# Reading an antibody interface with a CoA-binding domain protein

The target is a CoA-binding domain-containing protein from Erysipelotrichales, possibly just one domain of it: MNPKDILNKYYHFAVIGVSPNKEKFGYKIYQRLKERGYDTYGVSPLYDKVDNNLLYSSLEEIENPIDVVVFVTKKEHAYDYVDEMTGLGIHYAWMQPHTYDNELLEYMKSVGITPILACILVETS

The starting binder is an antibody Fv: VH: QVQLVQSGAEVKKPGASVKVSCKASGYTFLDYAMHWVRQAPGQGLEWMGYIVPEDGVTKYNEKFKGKATMTSDTSASTAYMELSSLRSDDTAVYYCARGKGWRGYLLAYWGQGTTVTVSS VL: DIVMTQSPSTLSASVGDRVTITCKASQSIRSRLAWYQQKPGKAPKLLISDASSLQSGVPSRFSGSGSGTEFTLTISSLQPDDFATYFCQQTKSRLLTFGQGTKLEIK

Here is the predicted structure of the unmutated complex.
């Protein structure tokens, strides 16, 4: 399934790596998805909020269903969230540029998660 | 090897302030939050908050807002925690700690502790 | 805040005993629970993550179990080195909270 198909089919997104720093892609990705009308939840291990929107500590804290998890973090930080995805039954991982290597992608596939390798900013431009 | 080395013991009078340092080595200082944990004599562990060295953002346990101020100096790979308006019940051992890997909530690396004594 | 409650507060035991320490969370934390050991005058040492995962170098006589709101730390055959204070900590929320501690003393 290509990136545009995912964005047309699904509406509930969680963004991993949200930062209140407006210069960081985590901020930009989060805001772009909200601007485009997606039901968007931000996840950060360290920050409480961004522009007065609550940020969750983990995927497990989000009470609503999530269709797609967007990764805007270092590849080393992704494994813990992939494990949460399997426990929650979430099957799509949107991988921003520079957030993955072949080892991470093979791990995702081995646990039933489909990686989408694209940039939200490009696909929603 | 990850190491966290704290400044030495302090004896202060009520009303003074104290600034505890925590010098980090063996890892990229900017990549991990630095936590501070208090332990009063004979008591348990109390999480005080953390600082994100990359941008200076802090999160405080509500109990310590207005009492503690956390800062860092990235060029020195050093975190600081300052306590103001000291009272005798601020007497405690203060630890800095870093999370394990990407799980910042699992405090795997600890400083040796800094004893702050506030004479009554 | 997620309140963590340990029991007992103090436990007296002999070398070779099997001991169990309990930790209760005020709400479900699934398996997001860590255990620490602290000896007098020393910093805490992380023993167990995710309720049951032993850290590298921790003896196999230590084990953790539980999920949801109820957790246990078990030492299957107590050794002299194990007399210490033990703390649980929830790792679900970035507002970190510890149990009040369990002091394990030699009988």
């Amino acid at each position: 399934m290509n990136p545009k198909d995912i964005l047309n089919k699904y509406y509930h997104f969680a963004v991993i790596g949200v930062s209140p720093n407006k210069e960081k892609f985590g901020y930009k990705i989060y805001q772009r998805l909200k601007e485009r009308g997606y039901d968007t939840y931000g996840v950060s291990p360290l920050y409480d909020k961004v522009d007065n929107n609550l940020l969750y500590s983990s995927l497990e804290e989000i009470e609503n269903p999530i269709d797609v998890v967007v990764f805007v973090t270092k590849k080393e930080h992704a494994y813990d969230y992939v494990d949460e995805m399997t426990g929650l039954g979430i099957h799509y991982a949107w991988m921003q540029p520079h957030t993955y290597d072949n080892e991470l992608l093979e791990y995702m596939k081995s646990v039933g998660i489909t990686p989408i390798l694209a940039c939200i900013l490009v696909e929603t431009s | 090897q990850v190491q966290l080395v704290q400044s030495g013991a302090e004896v202060k009078k009520p009303g003074a302030s104290v600034k505890v340092s925590c010098k980090a080595s063996g890892y990229t200082f900017l990549d991990y939050a630095m936590h501070w944990v208090r332990q009063a004599p004979g008591q348990g562990l109390e999480w005080m908050g953390y600082i994100v060295p990359e941008d200076g953002v802090t999160k405080y346990n509500e109990k310590f807002k207005g009492k503690a101020t956390m800062t860092s100096d990235t060029s020195a790979s050093t975190a600081y925690m300052e306590l103001s308006s000291l009272r005798s019940d601020d007497t405690a051992v203060y630890y800095c700690a870093r999370g394990k890997g990407w799980r910042g909530y699992l405090l795997a690396y600890w400083g040796q502790g800094t004893t702050v004594t506030v004479s009554s | 805040d997620i309140v963590m409650t340990q029991s007992p507060s103090t436990l007296s035991a002999s070398v070779g005993d099997r001991v169990t320490i309990t930790c209760k969370a005020s709400q479900s934390i699934r398996s997001r629970l860590a255990w620490y050991q602290q000896k007098p005058g020393k910093a805490p040492k992380l023993l167990i993550s995710d309720a049951s995962s032993l850290q590298s170098g921790v003896p196999s006589r230590f084990s953790g179990s539980g999920s949801g709101t109820e957790f246990t730390l078990t030492i299957s055959s107590l050794q002299p080195d194990d007399f210490a204070t033990y703390f649980c900590q929830q790792t679900k929320s970035r507002l970190l909270t510890f149990g009040q501690g369990t002091k394990l003393e030699i009988k």

The site centers on two stretches of target loop, Ser44 to Asp48 and Leu55 to Ser58. They offer exposed backbone for hydrogen bonding and a largely nonpolar patch made of Pro45, Leu46 and Tyr47. Nearby helices contribute His77 and the acidic Glu60, Glu61, Asp80 and Glu84, while other loops add Lys24 and Lys74.

Binder residues carry H: for the heavy chain or L: for the light chain, and target residues have no prefix. Numbering is sequential along each chain. All structures and changes in binding here come from computation, not experiment. Each round edits the template, meaning the best design so far.

## CDR-L3 and the target's loops

Round 1 tries H:K59G + L:R32Q + L:R94W. In the prediction, these edits render the binder less sticky toward the target. In the template, H:Lys59 forms a salt bridge with Asp48, and L:Arg32 pairs with Glu60 and Glu84. L:Arg94, in CDR-L3, hydrogen-bonds to Ser57 and the backbone of Ser44, Tyr47, Leu55 and Tyr56, and it also pairs with Asp48. The variant gives up all these positive charges and has no reliable modelled pose, so the cost cannot be divided among the edits.

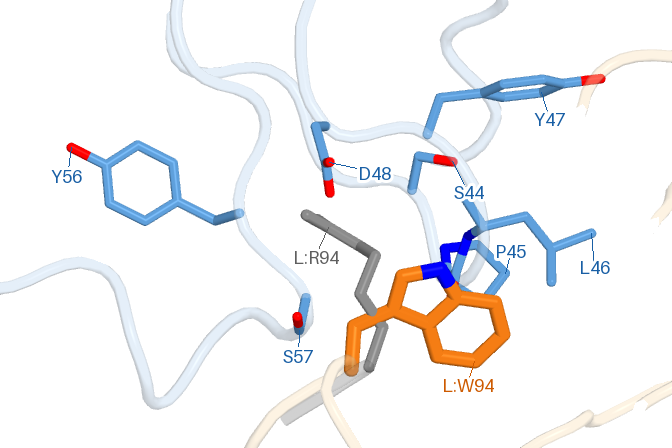
L:R94W with the variant laid onto the template's pose, showing the old side chain in gray, the new one in orange and target residues, including Ser44 to Asp48, in blue. Here and below, any dashes link polar atoms that lie close in one sampled model; the text follows the consensus of the predictions, so the two can differ.

In round 2, what H:E54I + H:R103N + L:R94Y does, basically, is reduce predicted binding. H:Glu54 pairs with Lys24 in the template and H:Arg103 with Asp80, so each edit removes a charge that has a partner on the target. That plausibly explains the drop, though the variant's own contacts are uncertain.

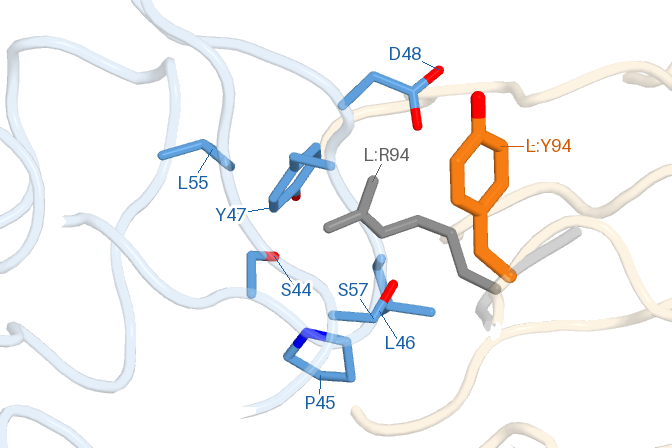
L:R94Y laid onto the template's pose, beside Ser44 to Asp48, Leu55 and Ser57.

Round 3 makes L:R94T alone. By the model's reckoning, this variant is a weaker binder than the template. It cannot be placed on the target with confidence. Threonine can hydrogen-bond, but it is neutral and probably too short to span both loop stretches as arginine does.

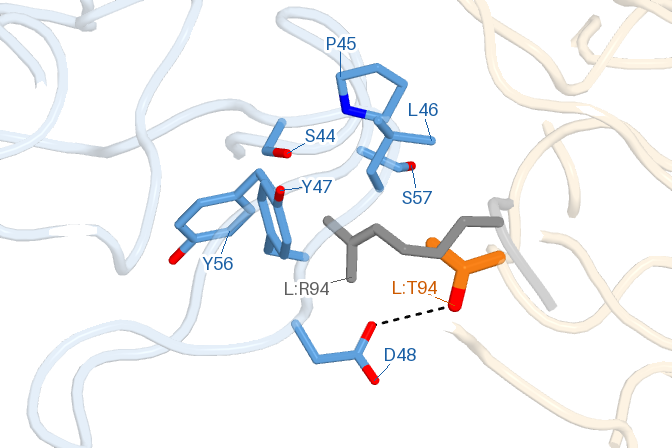
L:R94T with Ser44 to Asp48, Tyr56 and Ser57.

## CDR-H3 and the light chain around Pro45 and Ser57

So here's the deal with H:G104P in round 4: it is predicted to bind the target far better. H:Gly104, in CDR-H3, makes no lasting contact, whereas proline rests against Pro45 and Leu46. Its ring suits that nonpolar patch, and its restricted backbone may also steady the binder's loop. L:Arg94 loses its hydrogen bond to Ser57, apparently an affordable price. This variant becomes the template.

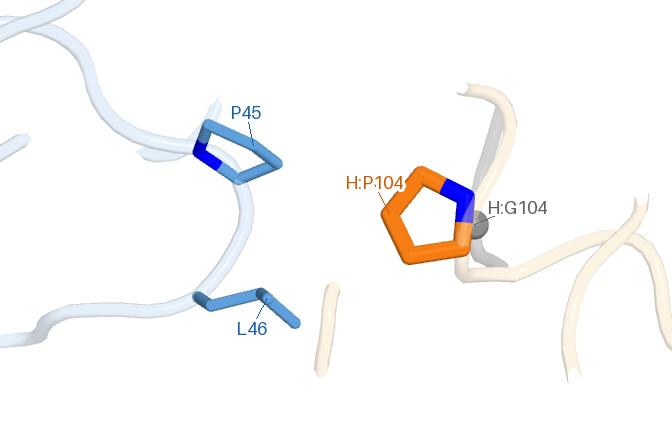
H:G104P beside Pro45 and Leu46.

Round 5 combines H:P104G + L:R94K, which renders the binder far less sticky in the model. No dependable pose emerges. Restoring glycine removes the ring that meets Pro45 and Leu46. Lysine keeps arginine's charge but lacks its flat guanidinium group, which donates hydrogen bonds in several directions. Undoing round 4 could explain a large drop by itself, so lysine's share is unclear.

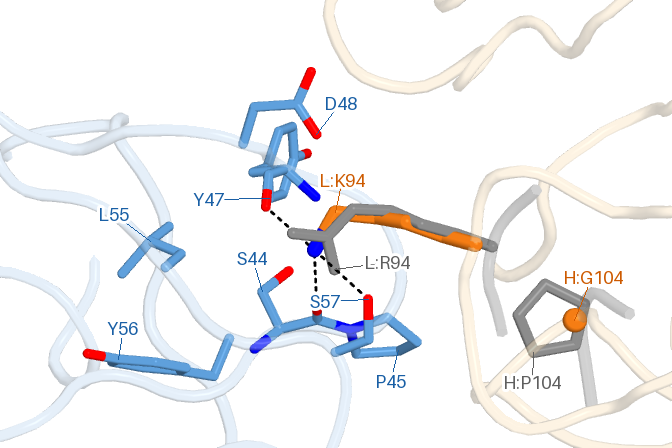
H:P104G + L:R94K with target residues including Pro45, Tyr47 and Asp48.

What H:Y105N + L:R30K + L:K92F does in round 6 is boost computed binding. In CDR-H3, H:Tyr105 lies against Pro45 and bonds to its backbone, while the new asparagine bonds to Ser57. In CDR-L3, L:Lys92 only grazes Ser57, but phenylalanine packs against Glu61 and hydrogen-bonds to Ser57 through its own backbone. In CDR-L1, L:Lys30 keeps little of the arginine's contact with Glu60.

Elsewhere, H:Val52 gains packing with Tyr47 and L:Arg94 picks up a bond to the Tyr56 backbone. H:Ala33 and H:Tyr50 stop packing against Leu46, and H:Arg103 loses its salt bridge to Asp80. A better fit around Ser57 and Glu61 may outweigh those losses, though no single edit can claim the gain. All three carry forward.

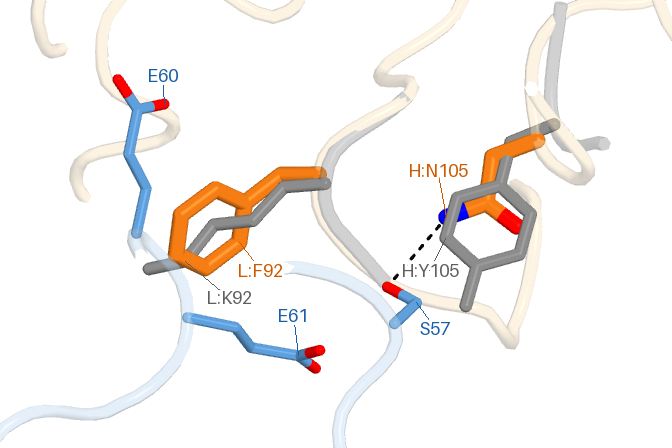
L:K92F + H:Y105N near Ser57, Glu60 and Glu61, with the old binder laid onto the new pose.

## The light chain from Ser44 to Glu61

Round 7 brings L:K30N + L:F92T + L:R94Q. By the model's reckoning, this is a far weaker binder than the template. The edits remove the aromatic ring beside Glu61, the lysine brushing Glu60 and the arginine bonded to the loop backbone. Glutamine's shorter, neutral side chain may be a poor substitute for arginine, but without a trustworthy pose that remains an inference.

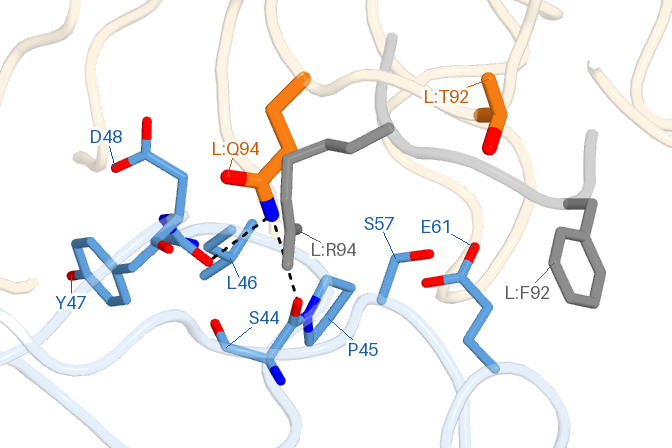
L:R94Q + L:F92T with Ser44 to Asp48, Ser57 and Glu61.

Here's the deal with round 8's L:R94S: it is expected to bind far worse. The model finds no convincing placement, and this time one edit is responsible. Serine's hydroxyl presumably falls well short of the backbone groups that arginine reaches, and little side chain is left to lie against Asp48 and Ser57.

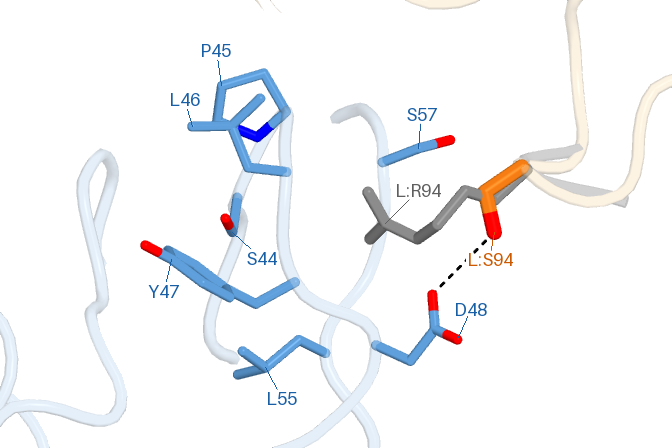
L:R94S with Ser44 to Asp48, Leu55 and Ser57.

In round 9, H:P104G + L:R94S renders the modelled binder far less sticky. The proline against Pro45 goes along with the arginine, and the pose is again unresolved. The result agrees with rounds 4 and 8, which test these positions separately.

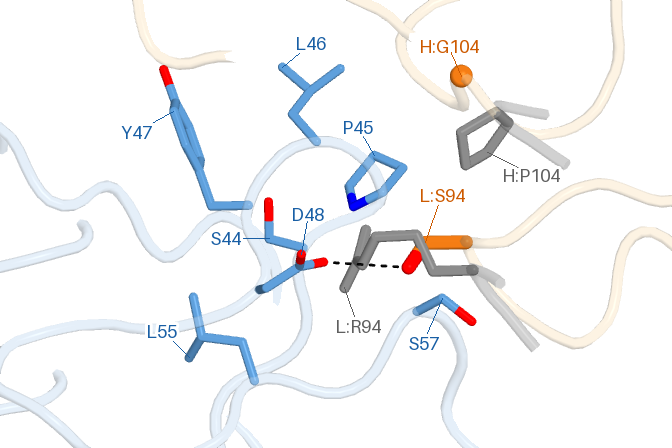
H:P104G + L:R94S with target residues including Pro45, Leu46 and Ser57.

## CDR-H2 and CDR-L3 around Tyr47

What round 10's H:Y50L + H:D55K + L:F92D does is sharply reduce predicted binding. In CDR-H2, H:Tyr50 hydrogen-bonds to the Leu46 backbone, while leucine makes no steady contact. H:Asp55 bonds to and packs against Tyr47, while lysine merely skims Pro20, Asn21 and Tyr47. L:Asp92 gives up phenylalanine's packing and puts a negative charge near Glu61, where repulsion is likely.

Other contacts rearrange too. H:Glu54 bonds to Tyr47 and L:Arg32 to the Glu60 backbone, but L:Arg32 loses its salt bridge with Glu84 and H:Asn105 its bond to Ser57. Any of the edits could contribute to the drop.

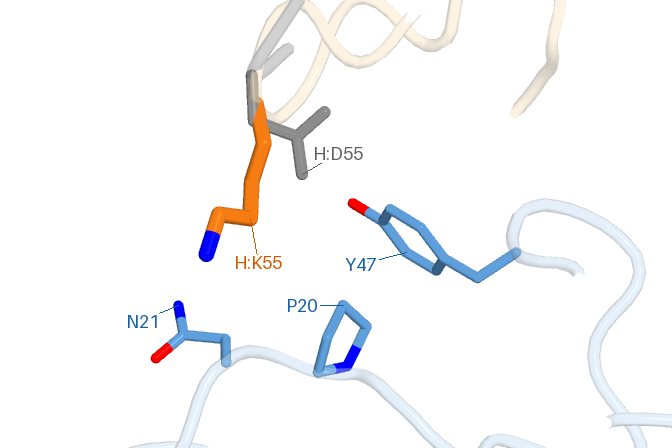
H:D55K near Pro20, Asn21 and Tyr47.

Round 11 tests H:D55F + L:R94L, which the model reckons a far weaker binder than the template. Both original side chains hydrogen-bond to Tyr47, the arginine to its backbone, and neither replacement can. No firm pose is available, but added nonpolar surface seems not to compensate.

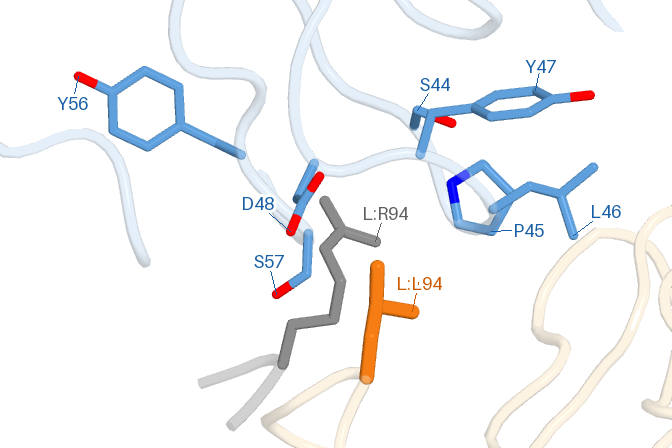
L:R94L with Ser44 to Asp48, Tyr56 and Ser57.

So here's the deal with L:R94Y on its own in round 12: it binds worse in the prediction. Tyrosine keeps hydrogen bonds to the backbone of Ser44, Tyr47 and Tyr56, and it packs along Tyr47, Asp48, Tyr56 and Ser57. Its reach and polar tip may explain why it costs less than serine does on the same template. It still lacks arginine's bond to Leu55 and its positive charge near Asp48.

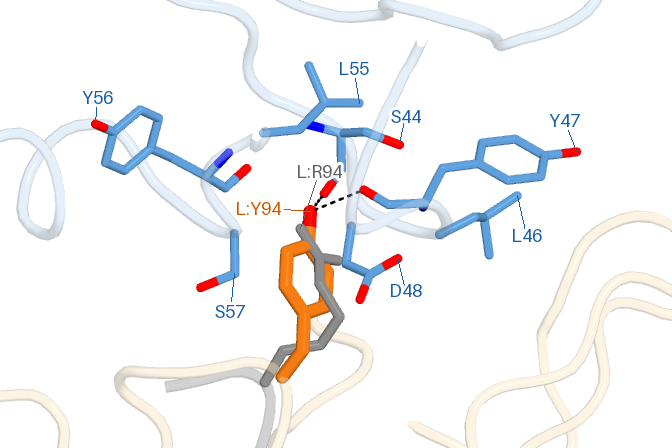
L:R94Y among target residues including Ser44, Tyr47, Leu55 and Tyr56.

## Around Leu46 and His77

Round 13's H:A33W renders the binder far less sticky, according to the calculation. H:Ala33, in CDR-H1, sits just within reach of Leu46. Tryptophan probably needs more room than this spot offers, although the variant's placement is too uncertain to show a clash.

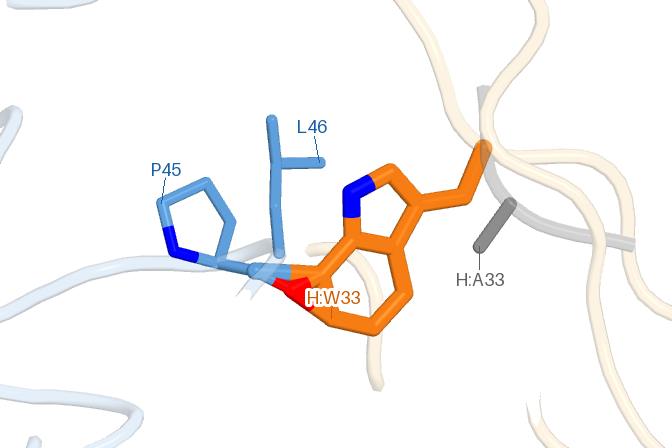
H:A33W beside Pro45 and Leu46.

In round 14, what H:W102H + L:S93T does, basically, is boost predicted binding. In CDR-H3, histidine packs against His77 just as tryptophan does. In CDR-L3, serine brushes Glu61, and threonine brushes both Glu61 and Ser57. These small differences do not explain the gain. Both edits enter the template.

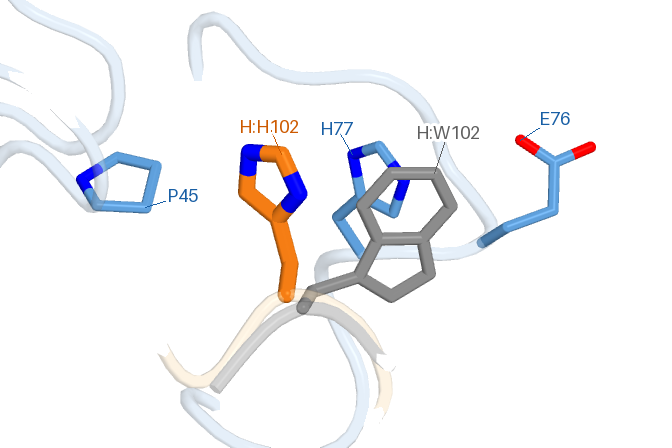
H:W102H with Pro45, Glu76 and His77.

Round 15 tries H:H102W + L:R94L. By the model's reckoning, this variant is a far weaker binder than the template. Tryptophan still meets His77. Leucine touches Pro45 and Ser57 but makes none of arginine's hydrogen bonds, the pose shifts, and H:Asn105 loses its bond to Ser57. Earlier rounds make the missing arginine a likely cause, though the return to tryptophan may also count.

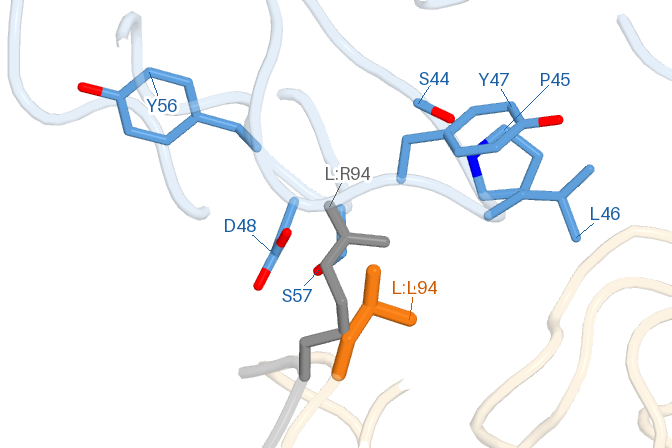
L:R94L alongside Ser44 to Asp48, Tyr56 and Ser57.

## What the target wants

The best design overall is the round 14 variant, carrying H:W102H + H:G104P + H:Y105N + L:R30K + L:K92F + L:S93T. It is predicted to bind far better than the start, and its interface is modelled with confidence.

Its sequence: VH: QVQLVQSGAEVKKPGASVKVSCKASGYTFLDYAMHWVRQAPGQGLEWMGYIVPEDGVTKYNEKFKGKATMTSDTSASTAYMELSSLRSDDTAVYYCARGKGHRPNLLAYWGQGTTVTVSS VL: DIVMTQSPSTLSASVGDRVTITCKASQSIKSRLAWYQQKPGKAPKLLISDASSLQSGVPSRFSGSGSGTEFTLTISSLQPDDFATYFCQQTFTRLLTFGQGTKLEIK

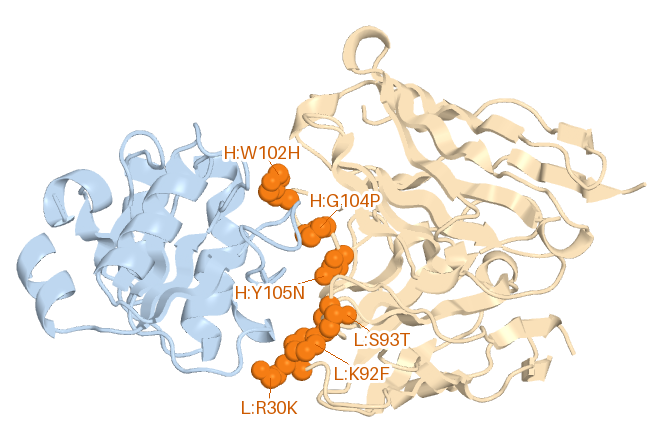
The whole final complex, with the target in pale blue, the binder in pale orange and side chains that differ from the start as orange spheres.

The predictions most consistently favor L:Arg94, a long, positive hydrogen-bond donor that reaches the backbone of both loop stretches. Every variant without it ranks lower, including those that change only this residue to threonine, serine or tyrosine. They also strongly favor H:Pro104, a compact, rigid ring against Pro45.

Around that core, the favored design holds Leu46 and Tyr47 with hydrogen bonds from H:Tyr50 and H:Asp55 and nonpolar packing from H:Val52 and H:Val57. It places polar H:Asn105 at Ser57, aromatic L:Phe92 against Glu60 and Glu61, and H:His102 against His77, though the support for these comes only from combined edits. Complementary charges line the rim: H:Asp31 with Lys74, H:Glu54 with Lys24, H:Lys59 with Asp48, and L:Arg32 with Glu60 and Glu84.

The predictions argue against replacing L:Arg94, returning H:Pro104 to glycine or putting a bulky ring in place of H:Ala33. More tentatively, they disfavor an acid beside Glu61 and the loss of CDR-H2's hydrogen bonds to Leu46 and Tyr47.